Engineer: The target is a nucleotidyltransferase domain-containing protein from Bacteroidota.

Target sequence: MKEVDPYFQNGLEDLIQLCQELAIEELYFFGSAIDGRFKPGQSDLDVLVKTALSDISHIVPLSVGLRKIYGTPVDVFHSAWPLHPELAAYLLHNKVKVYPPKVKLAETTAPAVE

Starting nanobody, numbered sequentially like the target: QVQLVESGGGLVQAGGSLRLSCAASGANFSNYIMTWFRQAPGKEREFVAAVRWGNGQTTYLPSVKGRFTISRDNAKNTVYLQMSSLKPEDTAVYYCGGGEIRSDGSYREDDYWGQGTQVTVSS

The two are predicted to dock like this:
Amino acid sequence: MKEVDPYFQNGLEDLIQLCQELAIEELYFFGSAIDGRFKPGQSDLDVLVKTALSDISHIVPLSVGLRKIYGTPVDVFHSAWPLHPELAAYLLHNKVKVYPPKVKLAETTAPAVE
Amino acid sequence: QVQLVESGGGLVQAGGSLRLSCAASGANFSNYIMTWFRQAPGKEREFVAAVRWGNGQTTYLPSVKGRFTISRDNAKNTVYLQMSSLKPEDTAVYYCGGGEIRSDGSYREDDYWGQGTQVTVSS
């Protein structure tokens, strides 16, 4: 069973806040972040994002924000972009949803941040 | 190697306008998303606007939408940020950045940043 590597657990509240601020619909981790093979300083964080706004909406701030939270290079794949067929097949069974969380953490009603 | 050089900053009164430029060189930018960030004293860098070079699609920080316009000029390899209706809270050093949409479909922000250009908006 795939699950998020312990390395990423301490940043989950910050990740949820970031996704709320950016109006992300869904965010998934995949690759080494979920298969027990993550090596800090060597591995990248691979994410798949779904947004409701535009096909490039929030990609840059999401990439920058996640890199700040976790200190690792981040590869962002958008669900609306054409994916390499092998990756698309892989993602059918090999991703973990991290946003929205299964159990809500402290939810804010004031999503705008200064 | 990629080089980004920002210019066009200055002192302007509230309600005024400035146009920032980012001269880019050292790569084929057709698959890039080019980005303006800003950093006010004592604050973290903040995303402002981005443009997808190949098709001109844009996105904006909500607080600047309708006031700022990002664009690019293929002939000059230059990205612009046209800022209007400037407010004191827009005071910051503005940085140009970017990243490539790679053949596997991923976006990754490059580690490159320009030197920045100061924008100061007086009340």

All structures and binding effects here are computed from modelled interfaces, not measured.

What happens with the binder mutations Ile33 to Met in CDR1 and Tyr107 to Trp in CDR3? Ile33 touches target Val60. Tyr107 lies against target Ile59, Val60, Ser63 and Trp81, and forms a backbone hydrogen bond with Val76.

Analyst: Predicted affinity falls sharply, so the starting design remains the template. Trp107 keeps those contacts and Met33 adds target Ile56. The contacts don't explain the drop, though the larger ring may fit less comfortably.

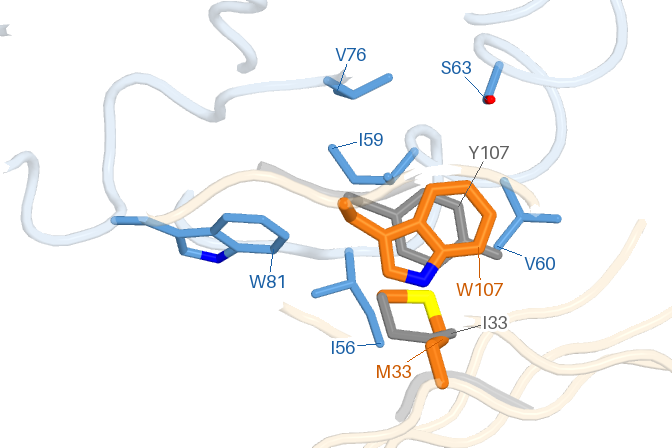
Tyr107 to Trp and Ile33 to Met near target Ile56, Val60 and Trp81, with old side chains gray, new ones orange and target residues blue. In every panel, a dashed line is a polar contact in that particular model; the discussion ignores those that don't recur across predictions.

Engineer: What about Tyr107 to Phe, with Arg52 to Asp in CDR2? Arg52 rests on target Ile56.

Analyst: That variant ranks lower. Asp52 still meets Ile56, but Phe107, lacking the hydroxyl, loses target Ser63. Binder Glu109 picks up Ser63 and trades its hydrogen bond to target Arg67 for a salt bridge. Binder Arg102 and Asp104 lose target Asp75 and Phe77, respectively, suggesting that CDR3 has shifted.

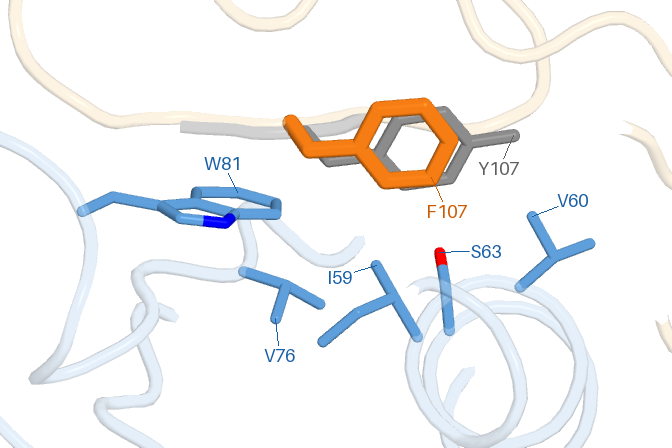
Tyr107 to Phe beside target Ile59, Ser63 and Trp81.

Engineer: Suppose we take Gln57 to Tyr, Arg102 to Ile and Asp104 to Glu. Gln57, in CDR2, hydrogen-bonds to target Asp55 and touches Ile56. In CDR3, Arg102 pairs with target Asp75, and Asp104 touches Phe77.

Analyst: The calculation strongly disfavors it and yields no reliable binding arrangement. Isoleucine cannot form the salt bridge, which may contribute, but the three effects can't be separated.

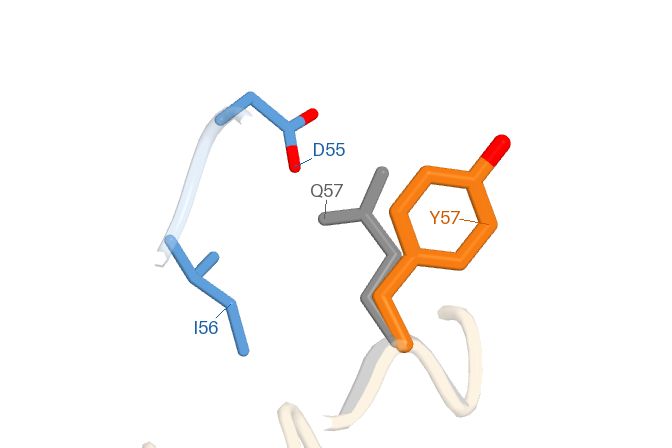
Gln57 to Tyr near target Asp55 and Ile56, overlaid on the template's pose.

Engineer: And Asp104 to Glu with Ser106 to Leu and Asp110 to Thr, all in CDR3? Ser106 also touches target Phe77, while Asp110 only grazes Arg67.

Analyst: Predicted affinity is much lower. Glu104 moves to target His84, Leu106 meets Asp75 and Phe77, and Thr110 has no stable partner. Binder Gly105 gains a backbone bond to target His78, but the Arg102 salt bridge and the contacts with target Ile56 from Gln57 and Val64 from Glu109 disappear. Leucine beside Asp75 may disturb the charge pairing.

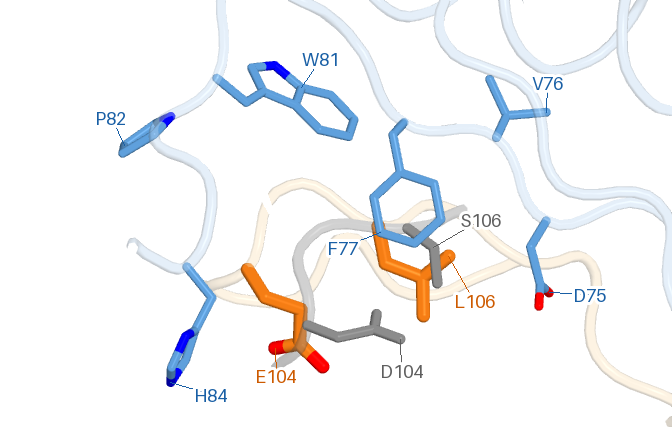
Ser106 to Leu and Asp104 to Glu near target Asp75, Phe77 and His84.

Engineer: How does Tyr107 to Leu fare with Asp111 to Tyr? Asp111, in CDR3, forms a salt bridge with target Arg67.

Analyst: It ranks far lower, and its position on the target is uncertain. Losing both a broad ring against the target's helix and a charge pair probably removes too much support.

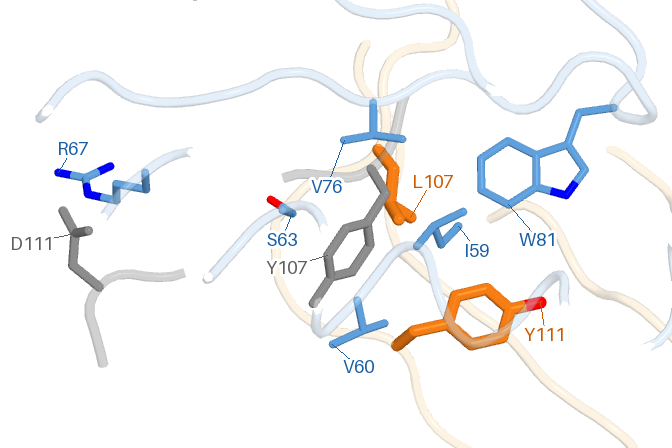
Tyr107 to Leu and Asp111 to Tyr near target Val60, Arg67 and Trp81.

Engineer: What of Tyr107 to Asn with Arg108 to Met? Arg108, in CDR3, bridges to target Asp44 and Asp75.

Analyst: Predicted affinity falls steeply, leaving no trustworthy complex. In general terms, asparagine is small and polar for a hydrophobic patch, and methionine offers length without the charge that aspartates favor.

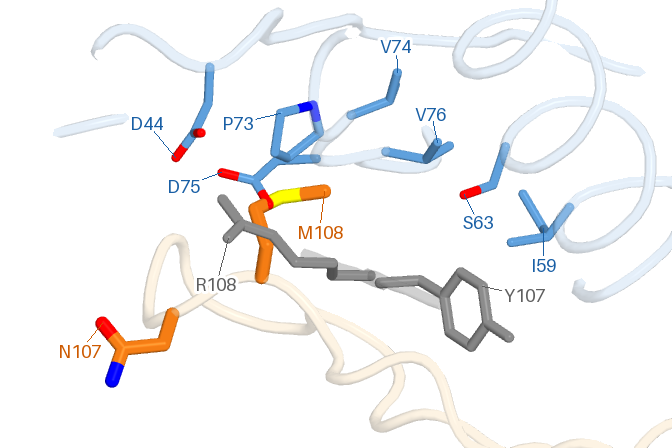
Tyr107 to Asn and Arg108 to Met near target Asp44, Ile59 and Asp75, overlaid on the template's pose.

Engineer: Consider Tyr107 to Ser with Thr35 to Trp. Thr35, in CDR1, touches target Val60.

Analyst: This is heavily disfavored by the calculation, with no settled placement. Serine probably leaves the helix uncovered, while tryptophan may crowd Val60.

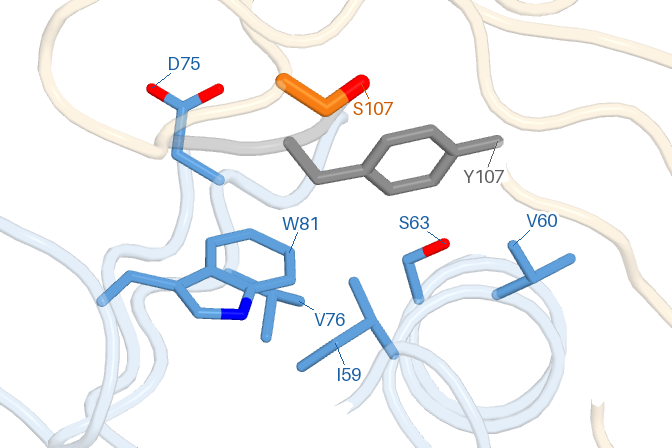
Tyr107 to Ser near target Ile59, Val60 and Trp81.

Engineer: What if Tyr107 to Phe comes with Glu109 to Thr? Glu109, in CDR3, touches target Val64 and has a hydrogen bond to Arg67 involving backbone.

Analyst: Predicted affinity is lower. Phe107 keeps the helix contacts and backbone bond but loses target Trp81. Thr109 stays on Val64 and hydrogen-bonds to target Ser63 instead of Arg67. An aromatic ring seems able to preserve the pose, and either mutation could carry the cost.

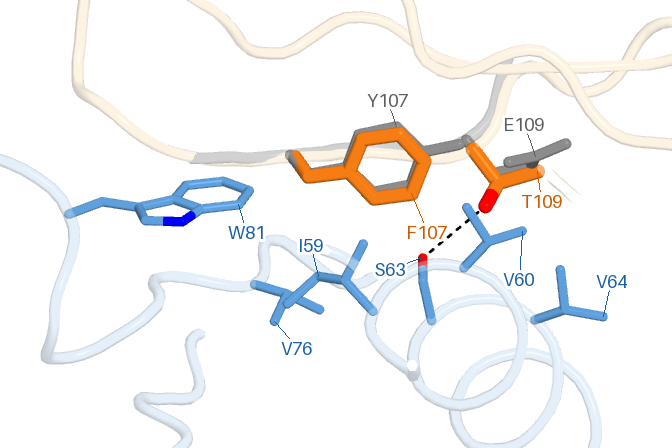
Tyr107 to Phe and Glu109 to Thr near target Ser63, Val64 and Trp81.

Engineer: How about Arg52 to Lys, Gly105 to Ser and Tyr107 to Gln? Gly105, in CDR3, just brushes target Val76, Phe77 and Trp81.

Analyst: The variant ranks much lower, and the model cannot place it reliably. Lysine keeps the charge at 52, so the lost ring is a likelier suspect, although serine could also alter the loop.

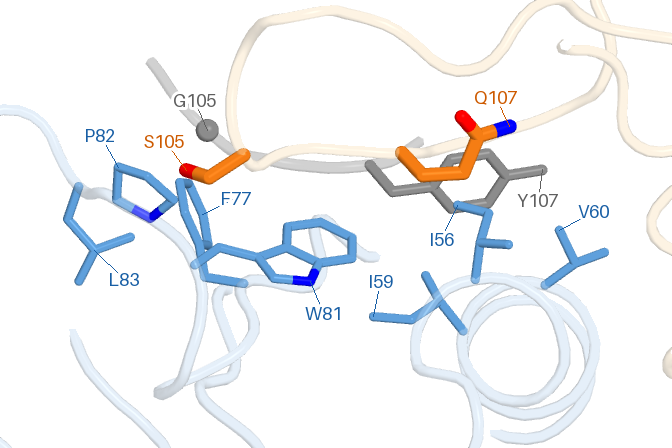
Tyr107 to Gln and Gly105 to Ser near target Val60, Phe77 and Trp81.

Engineer: And Arg52 to Phe with Asp104 to Phe, replacing the residues against target Ile56 and Phe77?

Analyst: Predicted affinity falls. Phe52 keeps Ile56, while Phe104 leaves Phe77 for target His84. Binder Glu109 loses both Val64 and Arg67 on the target, so the added bulk may displace CDR3.

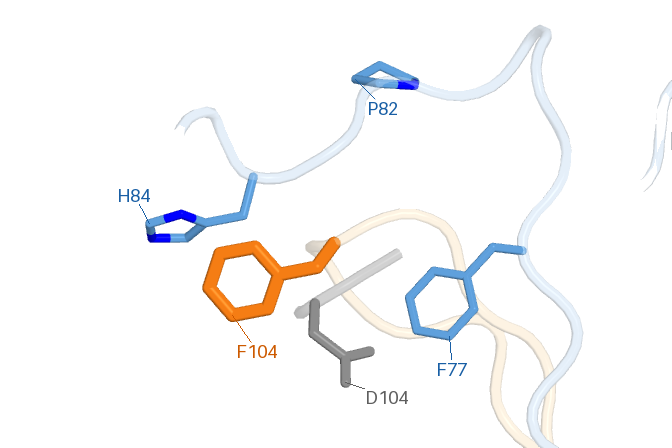
Asp104 to Phe near target Phe77, Pro82 and His84.

Engineer: What do Thr59 to Lys, Tyr107 to Ile and Asp111 to Asn do? Thr59, in CDR2, sits against target Ser57.

Analyst: They rank far lower, without a dependable pose. Isoleucine is hydrophobic but lacks a ring's flat face, and asparagine gives up the charge facing target Arg67. Both are plausible causes, and the lysine's share is unknown.

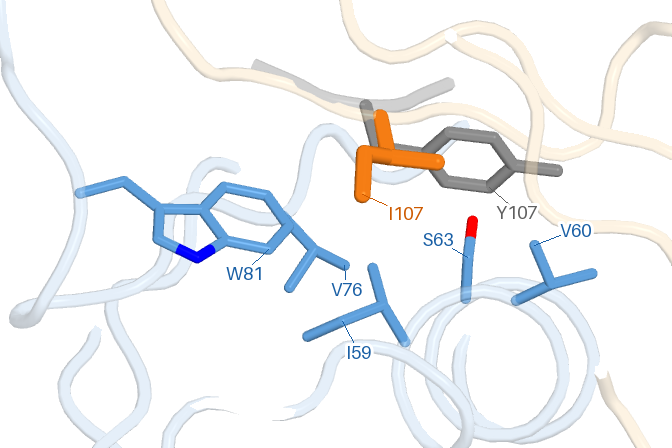
Tyr107 to Ile near target Ile59, Val60 and Trp81.

Engineer: What about Thr59 to Asp, Gly105 to Pro and Asp110 to Thr? The old residues touch target Ser57, skim the surface around Trp81 and graze Arg67, respectively.

Analyst: Predicted affinity rises, and this becomes the template. Asp59 keeps Ser57 and adds a hydrogen bond to the backbone of target His58. Pro105 nestles against target Trp81, Pro82 and Leu83. Thr110 makes no lasting contact, and binder Glu109 loses its hydrogen bond to Arg67. Proline may both stiffen CDR3 and cover a hydrophobic patch, but no mutation can be credited alone.

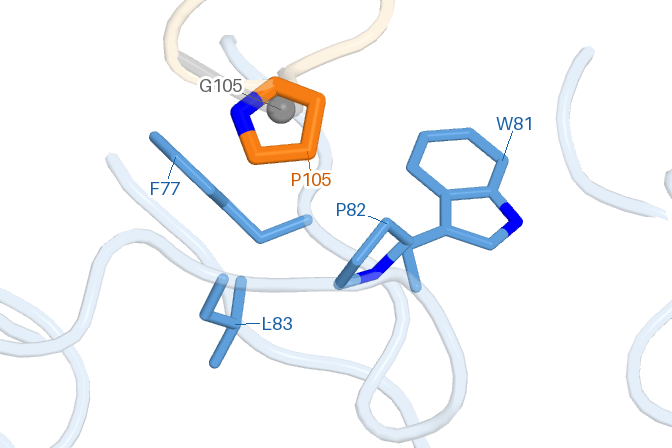
Gly105 to Pro near target Trp81, Pro82 and Leu83.

Engineer: On that template, what follows from Arg52 to Ser and Asp104 to Asn? They currently contact target Ile56 and Phe77, respectively.

Analyst: The variant ranks higher and becomes the template, carrying all five mutations. Asn104 forms a backbone-to-backbone hydrogen bond with target His84 and touches Leu87. Ser52 hardly reaches Ile56, binder Ile33 loses target Val60, and binder Ser106 loses target Asp75. A compact, neutral residue at 104, beside the new proline, may let the two loops align, though Ser52 could contribute too.

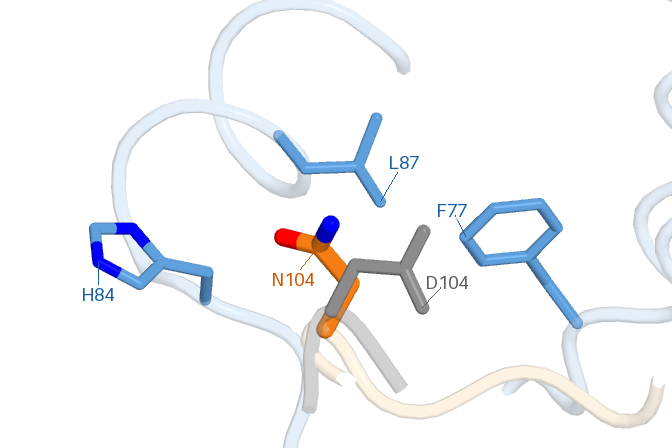
Asp104 to Asn near target Phe77, His84 and Leu87.

Engineer: Now take Tyr107 to Gln with Arg108 to Leu. Tyr107 here contacts target Ile59, Val60, Ser63 and the Val76 backbone, and Arg108 still pairs with Asp44 and Asp75.

Analyst: Predicted affinity falls a long way, and no convincing pose emerges. The chemistry looks reversed: a polar group faces the hydrophobic helix, and a hydrocarbon faces the acids.

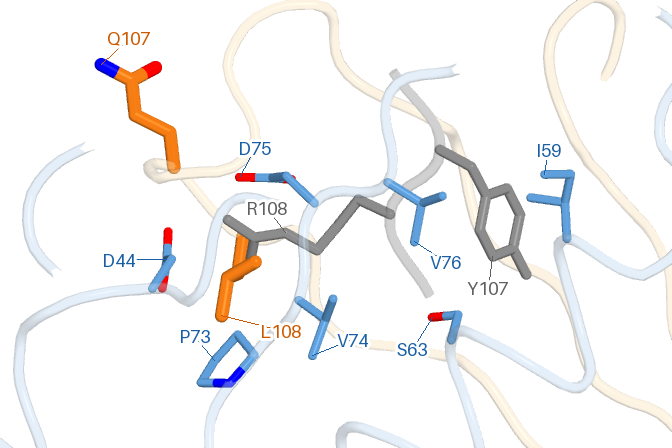
Tyr107 to Gln and Arg108 to Leu near target Asp44, Ile59 and Asp75, overlaid on the template's pose.

Engineer: And Ser52 to Tyr, Gln57 to Asn and Arg108 to Ile? Ser52 skims target Ile56, while Gln57 touches Asp55 and Ile56 and hydrogen-bonds to the latter's backbone.

Analyst: The calculation strongly disfavors this, and the docking is uncertain even with Tyr107 intact. The missing Arg108 charge may explain it, but shorter Asn57 or bulkier Tyr52 could also unsettle CDR2.

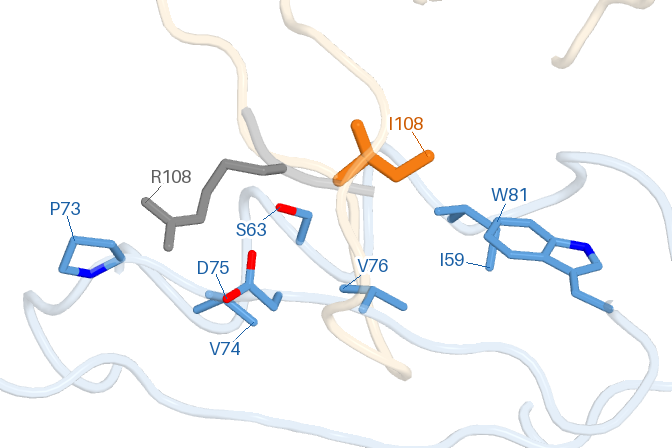
Arg108 to Ile near target Pro73, Val74 and Asp75, overlaid on the template's pose.

Engineer: How does Arg108 to Tyr do with Asp111 to Glu, which alters the partner of target Arg67?

Analyst: It ranks far lower, with no well-defined complex. Glutamate retains the negative charge, so suspicion falls mainly on Tyr108, whose hydroxyl is a weak substitute for a cation beside two aspartates.

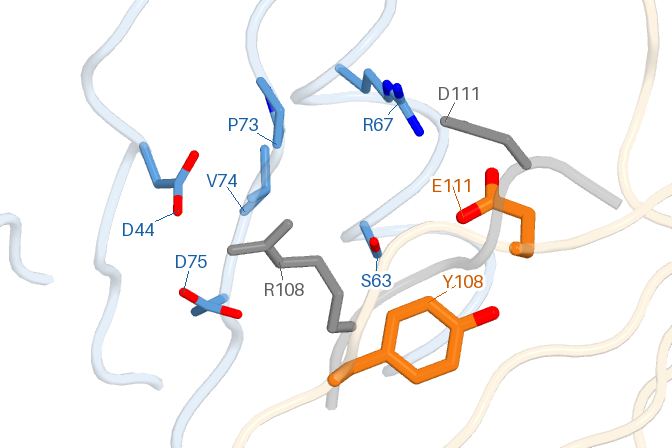
Arg108 to Tyr and Asp111 to Glu near target Asp44, Arg67 and Asp75, overlaid on the template's pose.

Engineer: Suppose we combine Thr35 to Gly, Ser106 to Pro and Tyr107 to Asn. Thr35 still touches target Val60, and Ser106 touches Phe77.

Analyst: Predicted affinity is far lower, and the binder has no clear placement. Glycine and asparagine both offer the helix less surface, while proline might bend the backbone that pairs with target Val76.

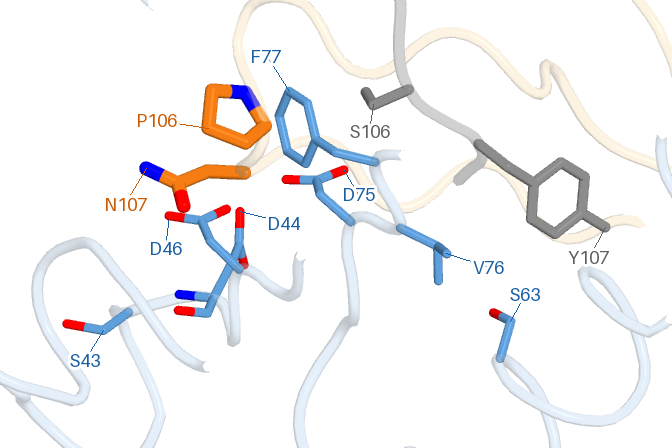
Tyr107 to Asn and Ser106 to Pro near target Asp75, Val76 and Phe77, overlaid on the template's pose.

Engineer: What about Ser103 to Pro, Ser106 to Gly and Tyr107 to Phe? Ser103, in CDR3, has no consistent target partner.

Analyst: Predicted affinity falls markedly. Pro103 reaches target Leu83 and His84, Gly106 scarcely meets Val76 and Phe77, and Phe107 exchanges Ser63 for Trp81. Binder Ser52 and Glu109 gain target Ile56 and Val64. However, the Arg102 salt bridge, the Asn104 backbone bond and the Pro105 contact with Trp81 all go, suggesting an unfavorable reshaping of the loop.

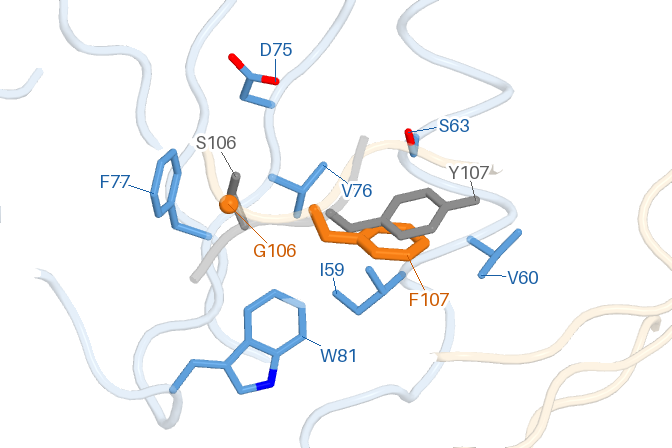
Tyr107 to Phe and Ser106 to Gly near target Ser63, Phe77 and Trp81.

Engineer: And Arg102 to Ile, Arg108 to Ile and Asp111 to Glu? The arginines both pair with target Asp75, Arg108 also with Asp44, and Asp111 with Arg67.

Analyst: This ranks much lower, and its pose is unresolved. Stripping both positive charges probably leaves the target's acidic patch without a partner.

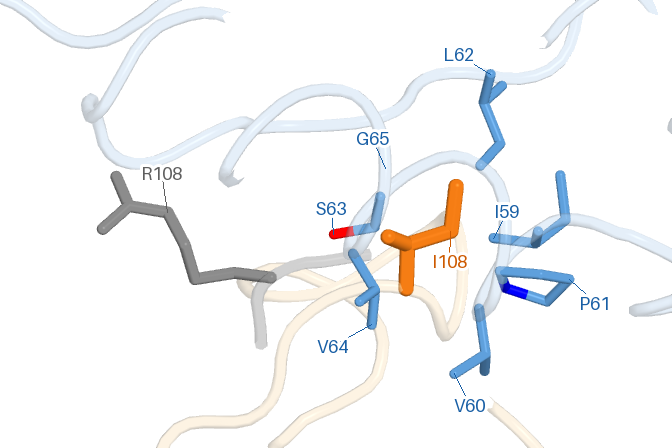
Arg108 to Ile with target Ile59, Ser63 and Val64, overlaid on the template's pose.

Engineer: Which design ranks highest overall?

Analyst: The template with Arg52 to Ser, Thr59 to Asp, Asp104 to Asn, Gly105 to Pro and Asp110 to Thr. Its predicted affinity is far higher than the starting design's, and its interface is modelled with confidence.

Final sequence: QVQLVESGGGLVQAGGSLRLSCAASGANFSNYIMTWFRQAPGKEREFVAAVSWGNGQTDYLPSVKGRFTISRDNAKNTVYLQMSSLKPEDTAVYYCGGGEIRSNPSYRETDYWGQGTQVTVSS

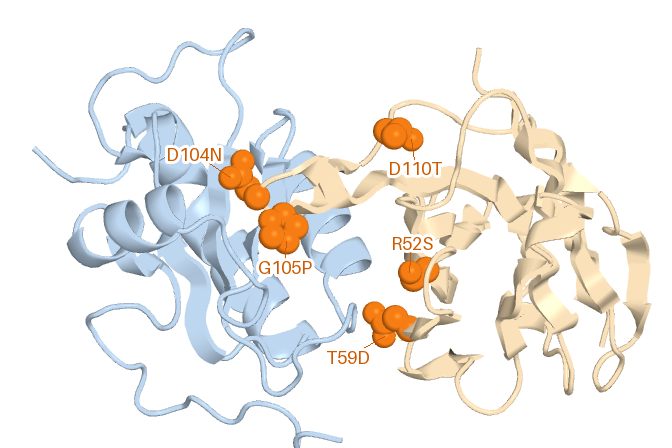
The whole final complex, with the target pale blue, the binder pale orange and side chains that differ from the start as orange spheres.

Engineer: So what does this target want from a binder?

Analyst: The predictions favor tyrosine at binder 107, covering target Ile59, Val60 and Ser63 while its backbone pairs with Val76. Binder Thr35, Phe37 and Phe47 cover more of that helix. They also favor complementary charges: binder Arg108 and Arg102 at the target's Asp44 and Asp75 patch, Glu109 and Asp111 at target Arg67, and framework Glu44 at target Lys68.

Around this core, they favor compact Asn104 and Pro105 against the target stretch from Trp81 to Leu87, and Ser106 beside Phe77. In CDR2, they favor a small Ser52, with Gln57 and Asp59 bonding to the target's backbone.

The calculation argues against replacing Tyr107, especially with a nonaromatic residue, against removing the charge at 108, and against bulk at 104. Every variant combines mutations, so these single-position preferences remain inferences.